Shaping a Minibinder for a MarR Family Regulator

The binder covers a mostly helical surface of a DNA-binding MarR family transcriptional regulator from Pseudonocardia, where aromatic and aliphatic side chains lie among arginines. Every structure and binding verdict here comes from computation, not measurement.

Target sequence: MSDPFFESRPEHMPLGKLVSWVGGAMQSYYRRSVARHGVTGTAIGVLGALAHAEGLSQRELAGRVGVTPATLTPVLDTLEQEGRIGRERDTSDRRIVRLWITDDGRTHLRTVFTEVAATFRAQMPQPPPEHEPIIREYLVAVLAAVSQDSGSGPGRHAAGDEPTGKGAER

Starting binder, 71 residues: MSRRRRRARGLPPRLLMEFVLALAWTPDTPESKERLFRQFEERVRREFREAGYSEEEAERFLEILREIKDA

In silico complex, binder last:
């Protein structure tokens, strides 16, 4: 009776739609999991960026995190108050303020992501071993199909992009 | 905004999220986690290079991922 294209129940919807839906749901799950550790996605992004590129200005950091410098101001103030980052004037040019991650900030970064990964692993179902090869074959085929980027002219890449379920509902 | 800056915008947080999600589905054995890391390493090096990050920055980012997988 109901049209499968519009079926909203996961048990009955077309598999391609289900893959897309799962991809979006996993991203939402990740964001909520990080937030349960009392940090915003922006805050954890700041710590990650400073862990691999110390001495950034606020403008440089904003670019790496993907936000505006104005968005960073309250986040940096909070992280500094918490002892997770520091600010220091450049020894060669004291007009430049450089940002760095503290040892406490590095520990917090590692703890959050270690706990997020562990929580995911504990909550994610595993298929029966006898079903795994069939499920893998299908998902790999879907990934290969969507990773052949038709816009792969000069300057773009067809592989290594997000999982097939992300943003596919266009 | 330049093409390089557009590619660089928000790249490390996105790659970090994808790694953590992939790690959650990876069997909890050193061998499986190391295999995931090696697969991700090539992607990180390529995307950092294309976004204008230095090789040193890529190496430090990869060390963060390694610490997460080894914890």

Binder helix 2 runs along target Y30, F113 and F120, while helix 4 passes target H52. Mutations are always in the binder. Each step is compared with the parent sequence, the best design so far, which changes only when predicted binding improves.

Problem 1. How does A8→L + V20→L look for predicted binding?

Solution. Very poor: it deteriorates sharply, and no reliable pose emerges. A8 only grazes the target, but V20 sits against target Y30, F113, V116 and A117. Leucine may crowd that site, though neither mutation is tested alone.

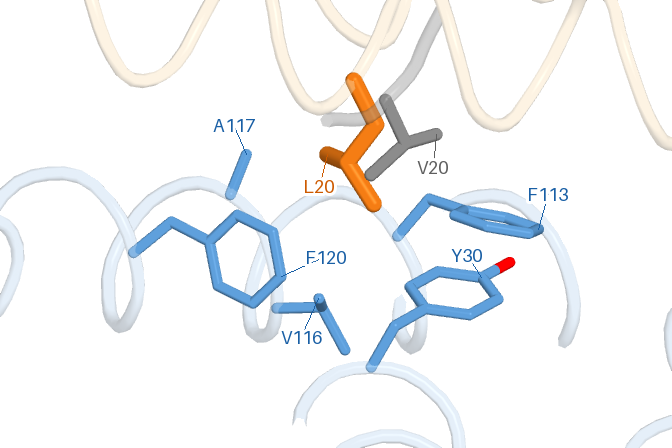
V20→L beside target Y30, F113, V116 and A117, with the old side chain gray, the new one orange and target residues blue. The close-ups each come from a single predicted structure, whose polar contacts are dashed; the text goes by what most predictions agree on, which may be fewer bonds.

Problem 2. Does the P13→L + V20→A variant lose predicted affinity?

Solution. No, it is roughly preserved. The binder shifts, and position 13 trades target V65 for I44, G45 and F113, while A20 hardly reaches the target. Leucine's new contacts may offset those lost.

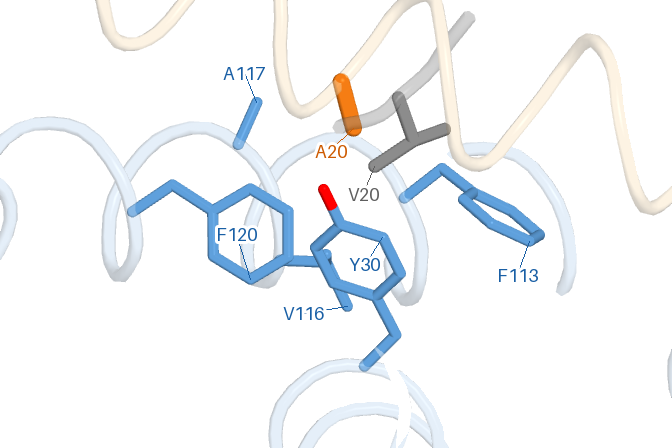
V20→A near target Y30, F113, V116 and A117.

Problem 3. If V20→A alone went into the binder, would the modelled complex be more or less stable?

Solution. Less stable, with no dependable pose. This parent sequence apparently needs valine's hydrophobic packing, which suggests that P13→L compensates in step 2.

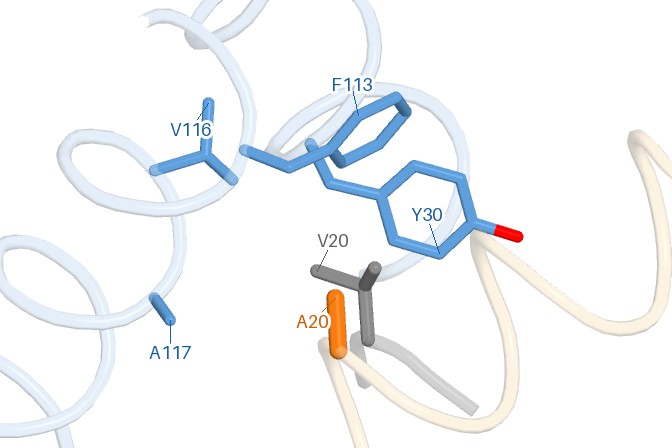
V20→A with target Y30, F113, V116 and A117.

Problem 4. A24→G + D28→N: keep or toss, on predicted binding?

Solution. Keep; it improves, and both enter the parent sequence. Position 24 in helix 2 goes from resting on target F120 to brushing A117, F120 and R121. Loop residue 28 stays against target R121 despite losing its charge. These contacts do not explain the gain.

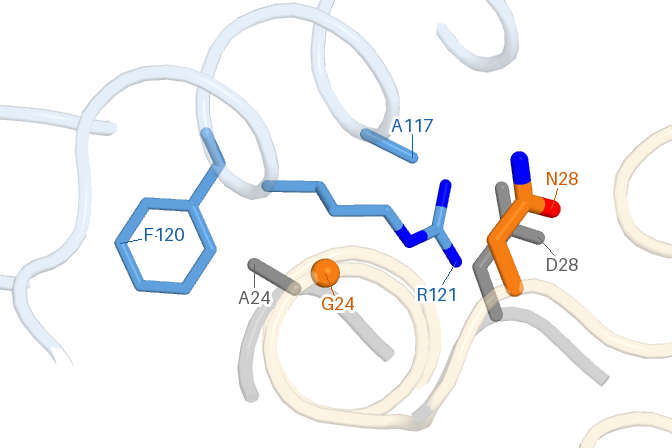
A24→G + D28→N beside target A117, F120 and R121.

Problem 5. Is the M17→T + R60→H variant predicted to be a poorer binder than the parent sequence?

Solution. Yes, poorer, and the pose moves. T17 hydrogen-bonds to target Y30 but loses methionine's contact with Q27. In helix 4, H60 retains arginine's hydrogen bond to the target H52 backbone. An added hydrogen bond evidently need not mean a better fit.

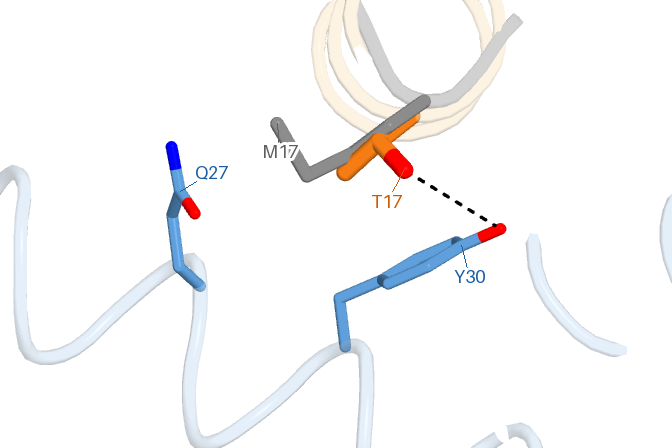
M17→T beside target Q27 and Y30.

Problem 6. How does Y53→F + I64→L look for predicted binding?

Solution. Unremarkable, with little change. Loop residue 53 still leans on target R64 without its hydroxyl. As the binder shifts, position 64 in helix 4 leaves target A51 and H52 for L109, plausibly an even exchange.

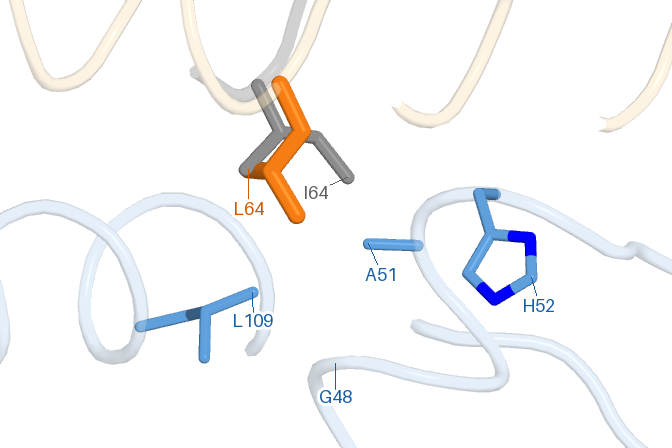
I64→L among target A51, H52 and L109.

Problem 7. Does the M17→I + G24→P + I64→P variant lose predicted affinity?

Solution. Yes, heavily, and no credible pose remains. All three positions face the target from helices. Proline lacks a backbone hydrogen-bond donor and may distort helices 2 and 4, although I17 could also contribute.

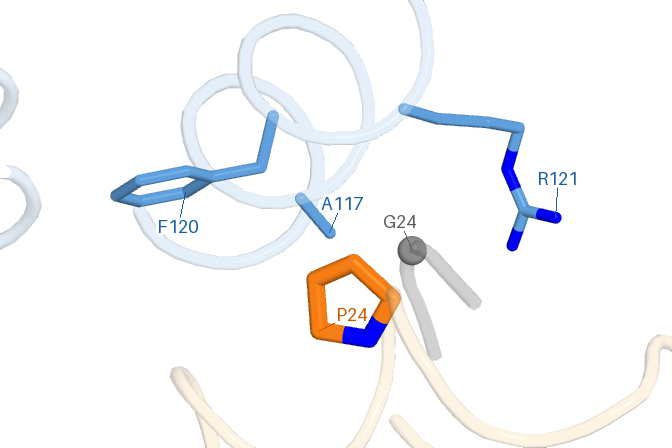
G24→P near target A117, F120 and R121.

Problem 8. With P12→V + N28→S, would the modelled complex be more or less stable?

Solution. About equally stable. Early in helix 2, V12 adds target G48 and A49 to proline's contact with H52, while S28 stays on target R121. The wider contact brings no clear net benefit.

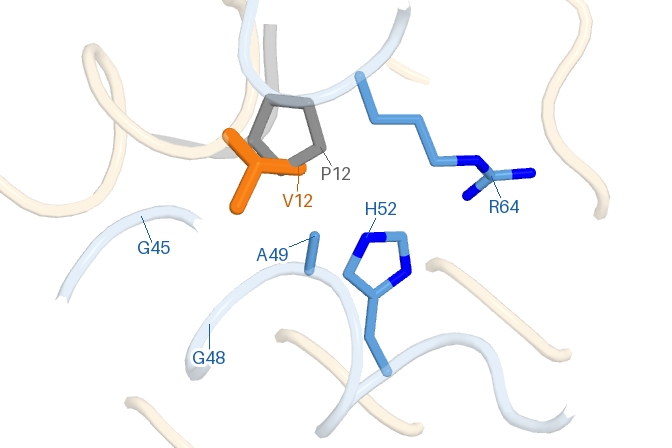
P12→V beside target G48, A49 and H52.

Problem 9. Y53→Q + R60→Q: keep or toss, on predicted binding?

Solution. Toss; it worsens greatly, leaving no trustworthy pose. Y53 lies against target R64, and R60 packs with target H52 and hydrogen-bonds to its backbone. Glutamine offers neither a ring nor arginine's reach, and either loss could matter.

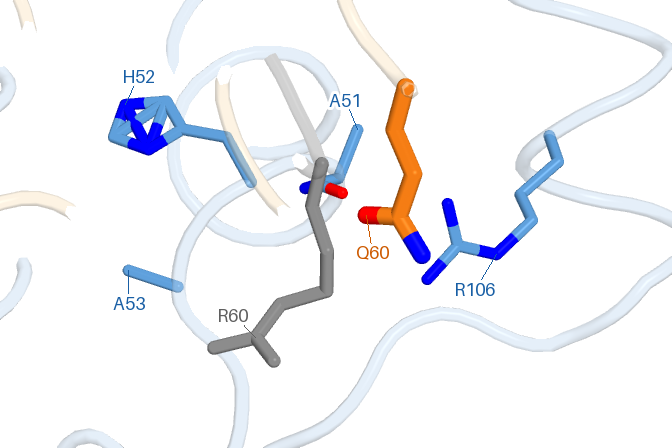
R60→Q near target A51, H52 and A53.

Problem 10. Is the R6→F + E57→K variant predicted to be a poorer binder than the parent sequence?

Solution. Yes, much poorer, without a convincing pose. R6 in helix 1 has no lasting target contact, whereas E57 in helix 4 forms a salt bridge with target R64. Turning that attraction into repulsion is the likelier cause.

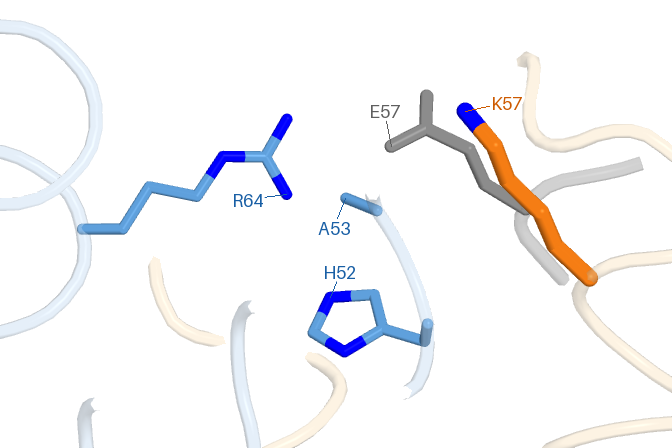
E57→K beside target H52, A53 and R64.

Problem 11. How does P12→S + L21→I + I64→L look for predicted binding?

Solution. Promising: it improves, and all three carry forward. S12 adds a hydrogen bond to target H52, I21 keeps leucine's contacts with target Y30 and F120, and L64 again moves to target L109. Binder I68 also gains target R110. The serine bond may help, but credit cannot be assigned.

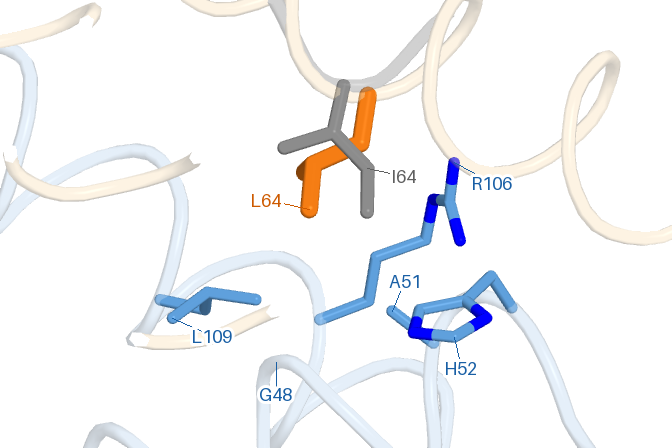
I64→L with target A51, H52, R106 and L109.

Problem 12. Does the V20→A variant of this parent sequence lose predicted affinity?

Solution. No, it gains affinity and becomes the parent sequence. A20 keeps target F113 and V116 but loses A117. Binder S12 trades packing on target H52 for G48, M17 reaches target V116, and W25 makes a backbone hydrogen bond to target Q126. The mutation that hurts in step 3 perhaps lets helix 2 settle closer now that its neighbours have changed.

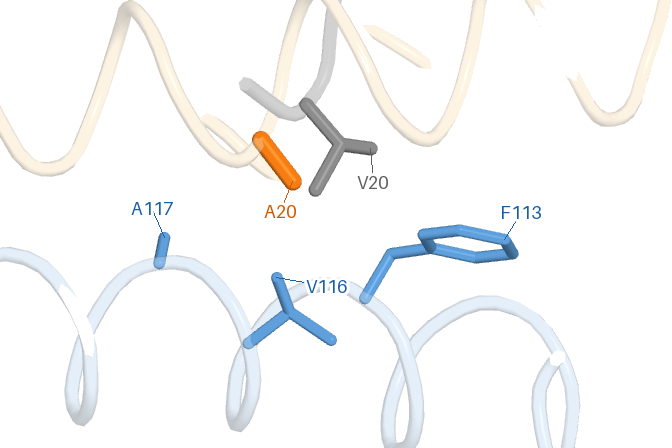
V20→A against target F113, V116 and A117.

Problem 13. With T26→V + P27→E, would the modelled complex be more or less stable?

Solution. About as stable. In the loop after helix 2, V26 gains a backbone hydrogen bond to target R121, but E27 only skims that arginine, forming no salt bridge. Binder M17 loses target V116, possibly cancelling any benefit.

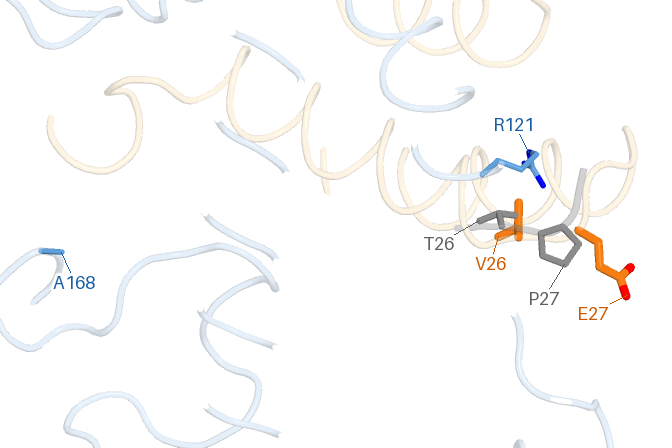
T26→V + P27→E near target R121.

Problem 14. R9→S + G10→M: keep or toss, on predicted binding?

Solution. Either; it hardly changes, so the parent sequence stands. Loop residue 9 swaps contact with target G66 for a hydrogen bond to the V65 backbone. M10 adds packing with target G45 and V65 and retains the backbone bond to R64, which needs no particular side chain.

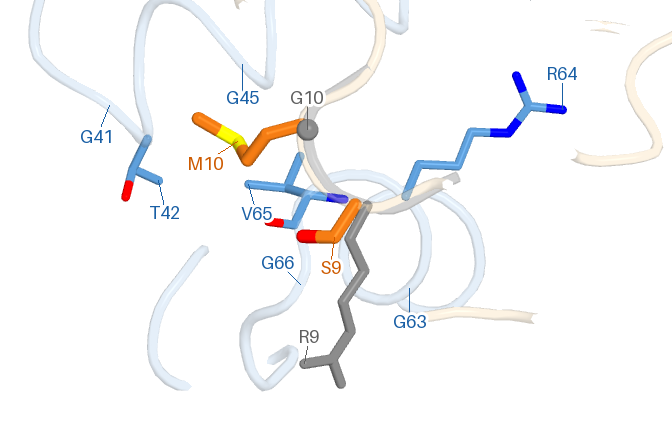
R9→S + G10→M beside target G45, R64, V65 and G66.

Problem 15. Is the R14→H + F48→R variant predicted to be a poorer binder than the parent sequence?

Solution. Yes, poorer. Position 14 has no stable target contact either way. In helix 3, R48 gives up phenylalanine's packing with target H52, and binder R9, G10 and S12 also lose contacts. The ring may support this end of the interface.

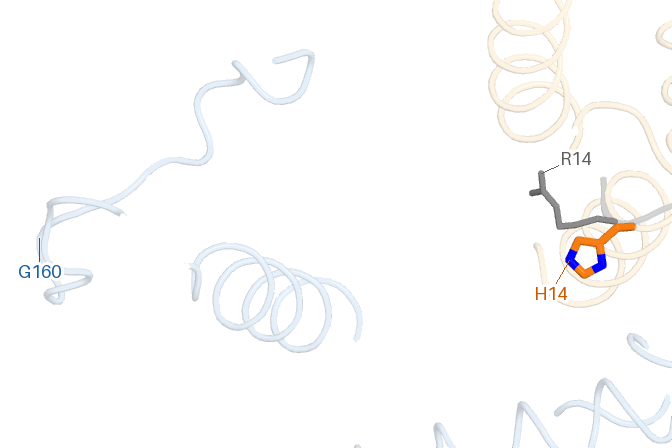
R14→H shown with target G160.

Problem 16. How does R14→N + E57→D + E67→H look for predicted binding?

Solution. Very poor: it falls steeply and the binder shifts. N14 stays out of contact. The shorter D57 loses the salt bridge to target R64 and a hydrogen bond to H52. In the same helix, H67 touches target R110 but forfeits glutamate's salt bridges to R106 and R110. These lost charge pairs are the probable cause.

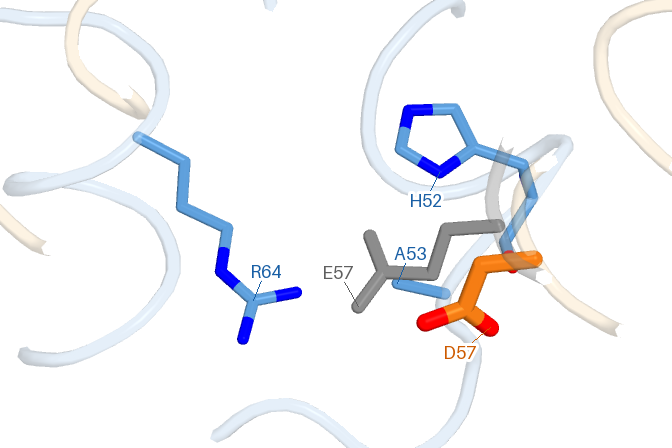
E57→D beside target H52, A53 and R64.

Problem 17. Does the W25→S + Y53→F variant lose predicted affinity?

Solution. No, it gains affinity, and both are retained. S25 merely brushes target F120, whereas tryptophan contacts M26, F120, M124 and Q126. F53 matches tyrosine's packing with target H52 and R64. The contacts leave the improvement unexplained.

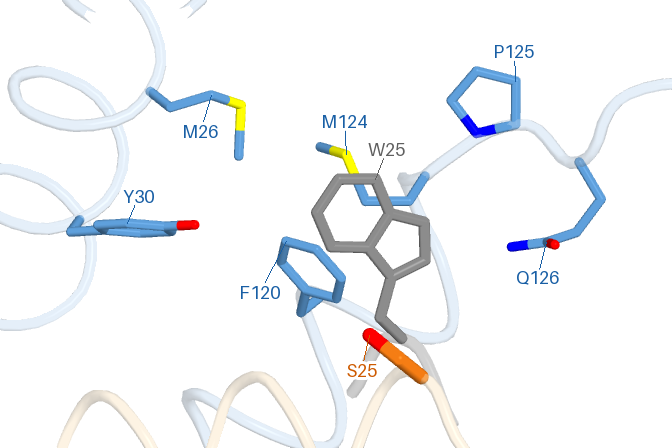
W25→S near target M26, F120, M124 and Q126.

Problem 18. With I21→L + F48→I + E63→S, would the modelled complex be more or less stable?

Solution. Far less stable, despite new bonds from binder S63 to target R106 and binder R60 to target E54. L21 still meets target Y30 and F120, but I48 loses target H52. As in step 15, removing the ring is a suspect, though never tested alone.

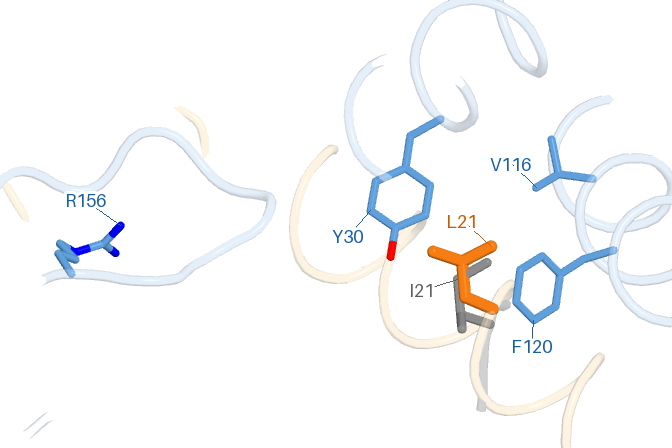
I21→L beside target Y30, V116 and F120.

The best design comes from step 17, and its predicted binding is far better than the starting binder's. It carries P12→S + V20→A + L21→I + A24→G + W25→S + D28→N + Y53→F + I64→L.

Final sequence: MSRRRRRARGLSPRLLMEFAIALGSTPNTPESKERLFRQFEERVRREFREAGFSEEEAERFLELLREIKDA

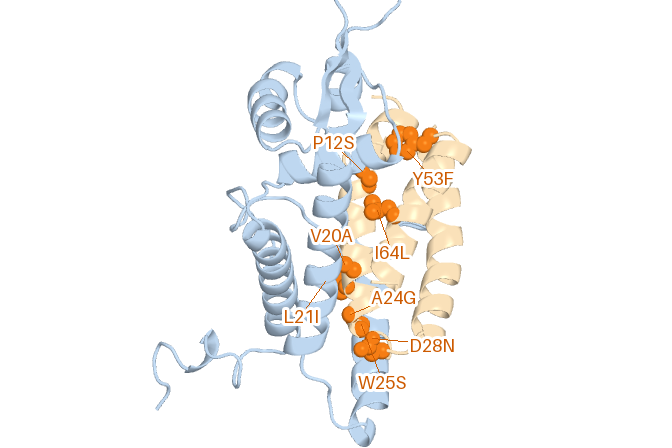
The final complex, with the target pale blue, the binder pale orange and side chains that differ from the start as orange spheres.

For this target, the predictions favor hydrophobic binder residues L16, M17 and I21 along the patch containing target Y30, F113 and F120, with L64 and I68 beside target L109 and R110. Position 20 suits alanine in the final setting but valine in the starting one. Around target H52 and R64, they favor rings at binder 48 and 53 and arginine at 60, with S12 hydrogen-bonding to the nearby target backbone. Glutamates at binder 57 and 67 pair with target R64, R106 and R110.

Judging mostly from combined mutations, the predictions argue against shortening or reversing the charge at 57, removing those rings, enlarging position 20, or placing proline at 24 and 64. Extra contacts alone do not reliably improve predicted binding.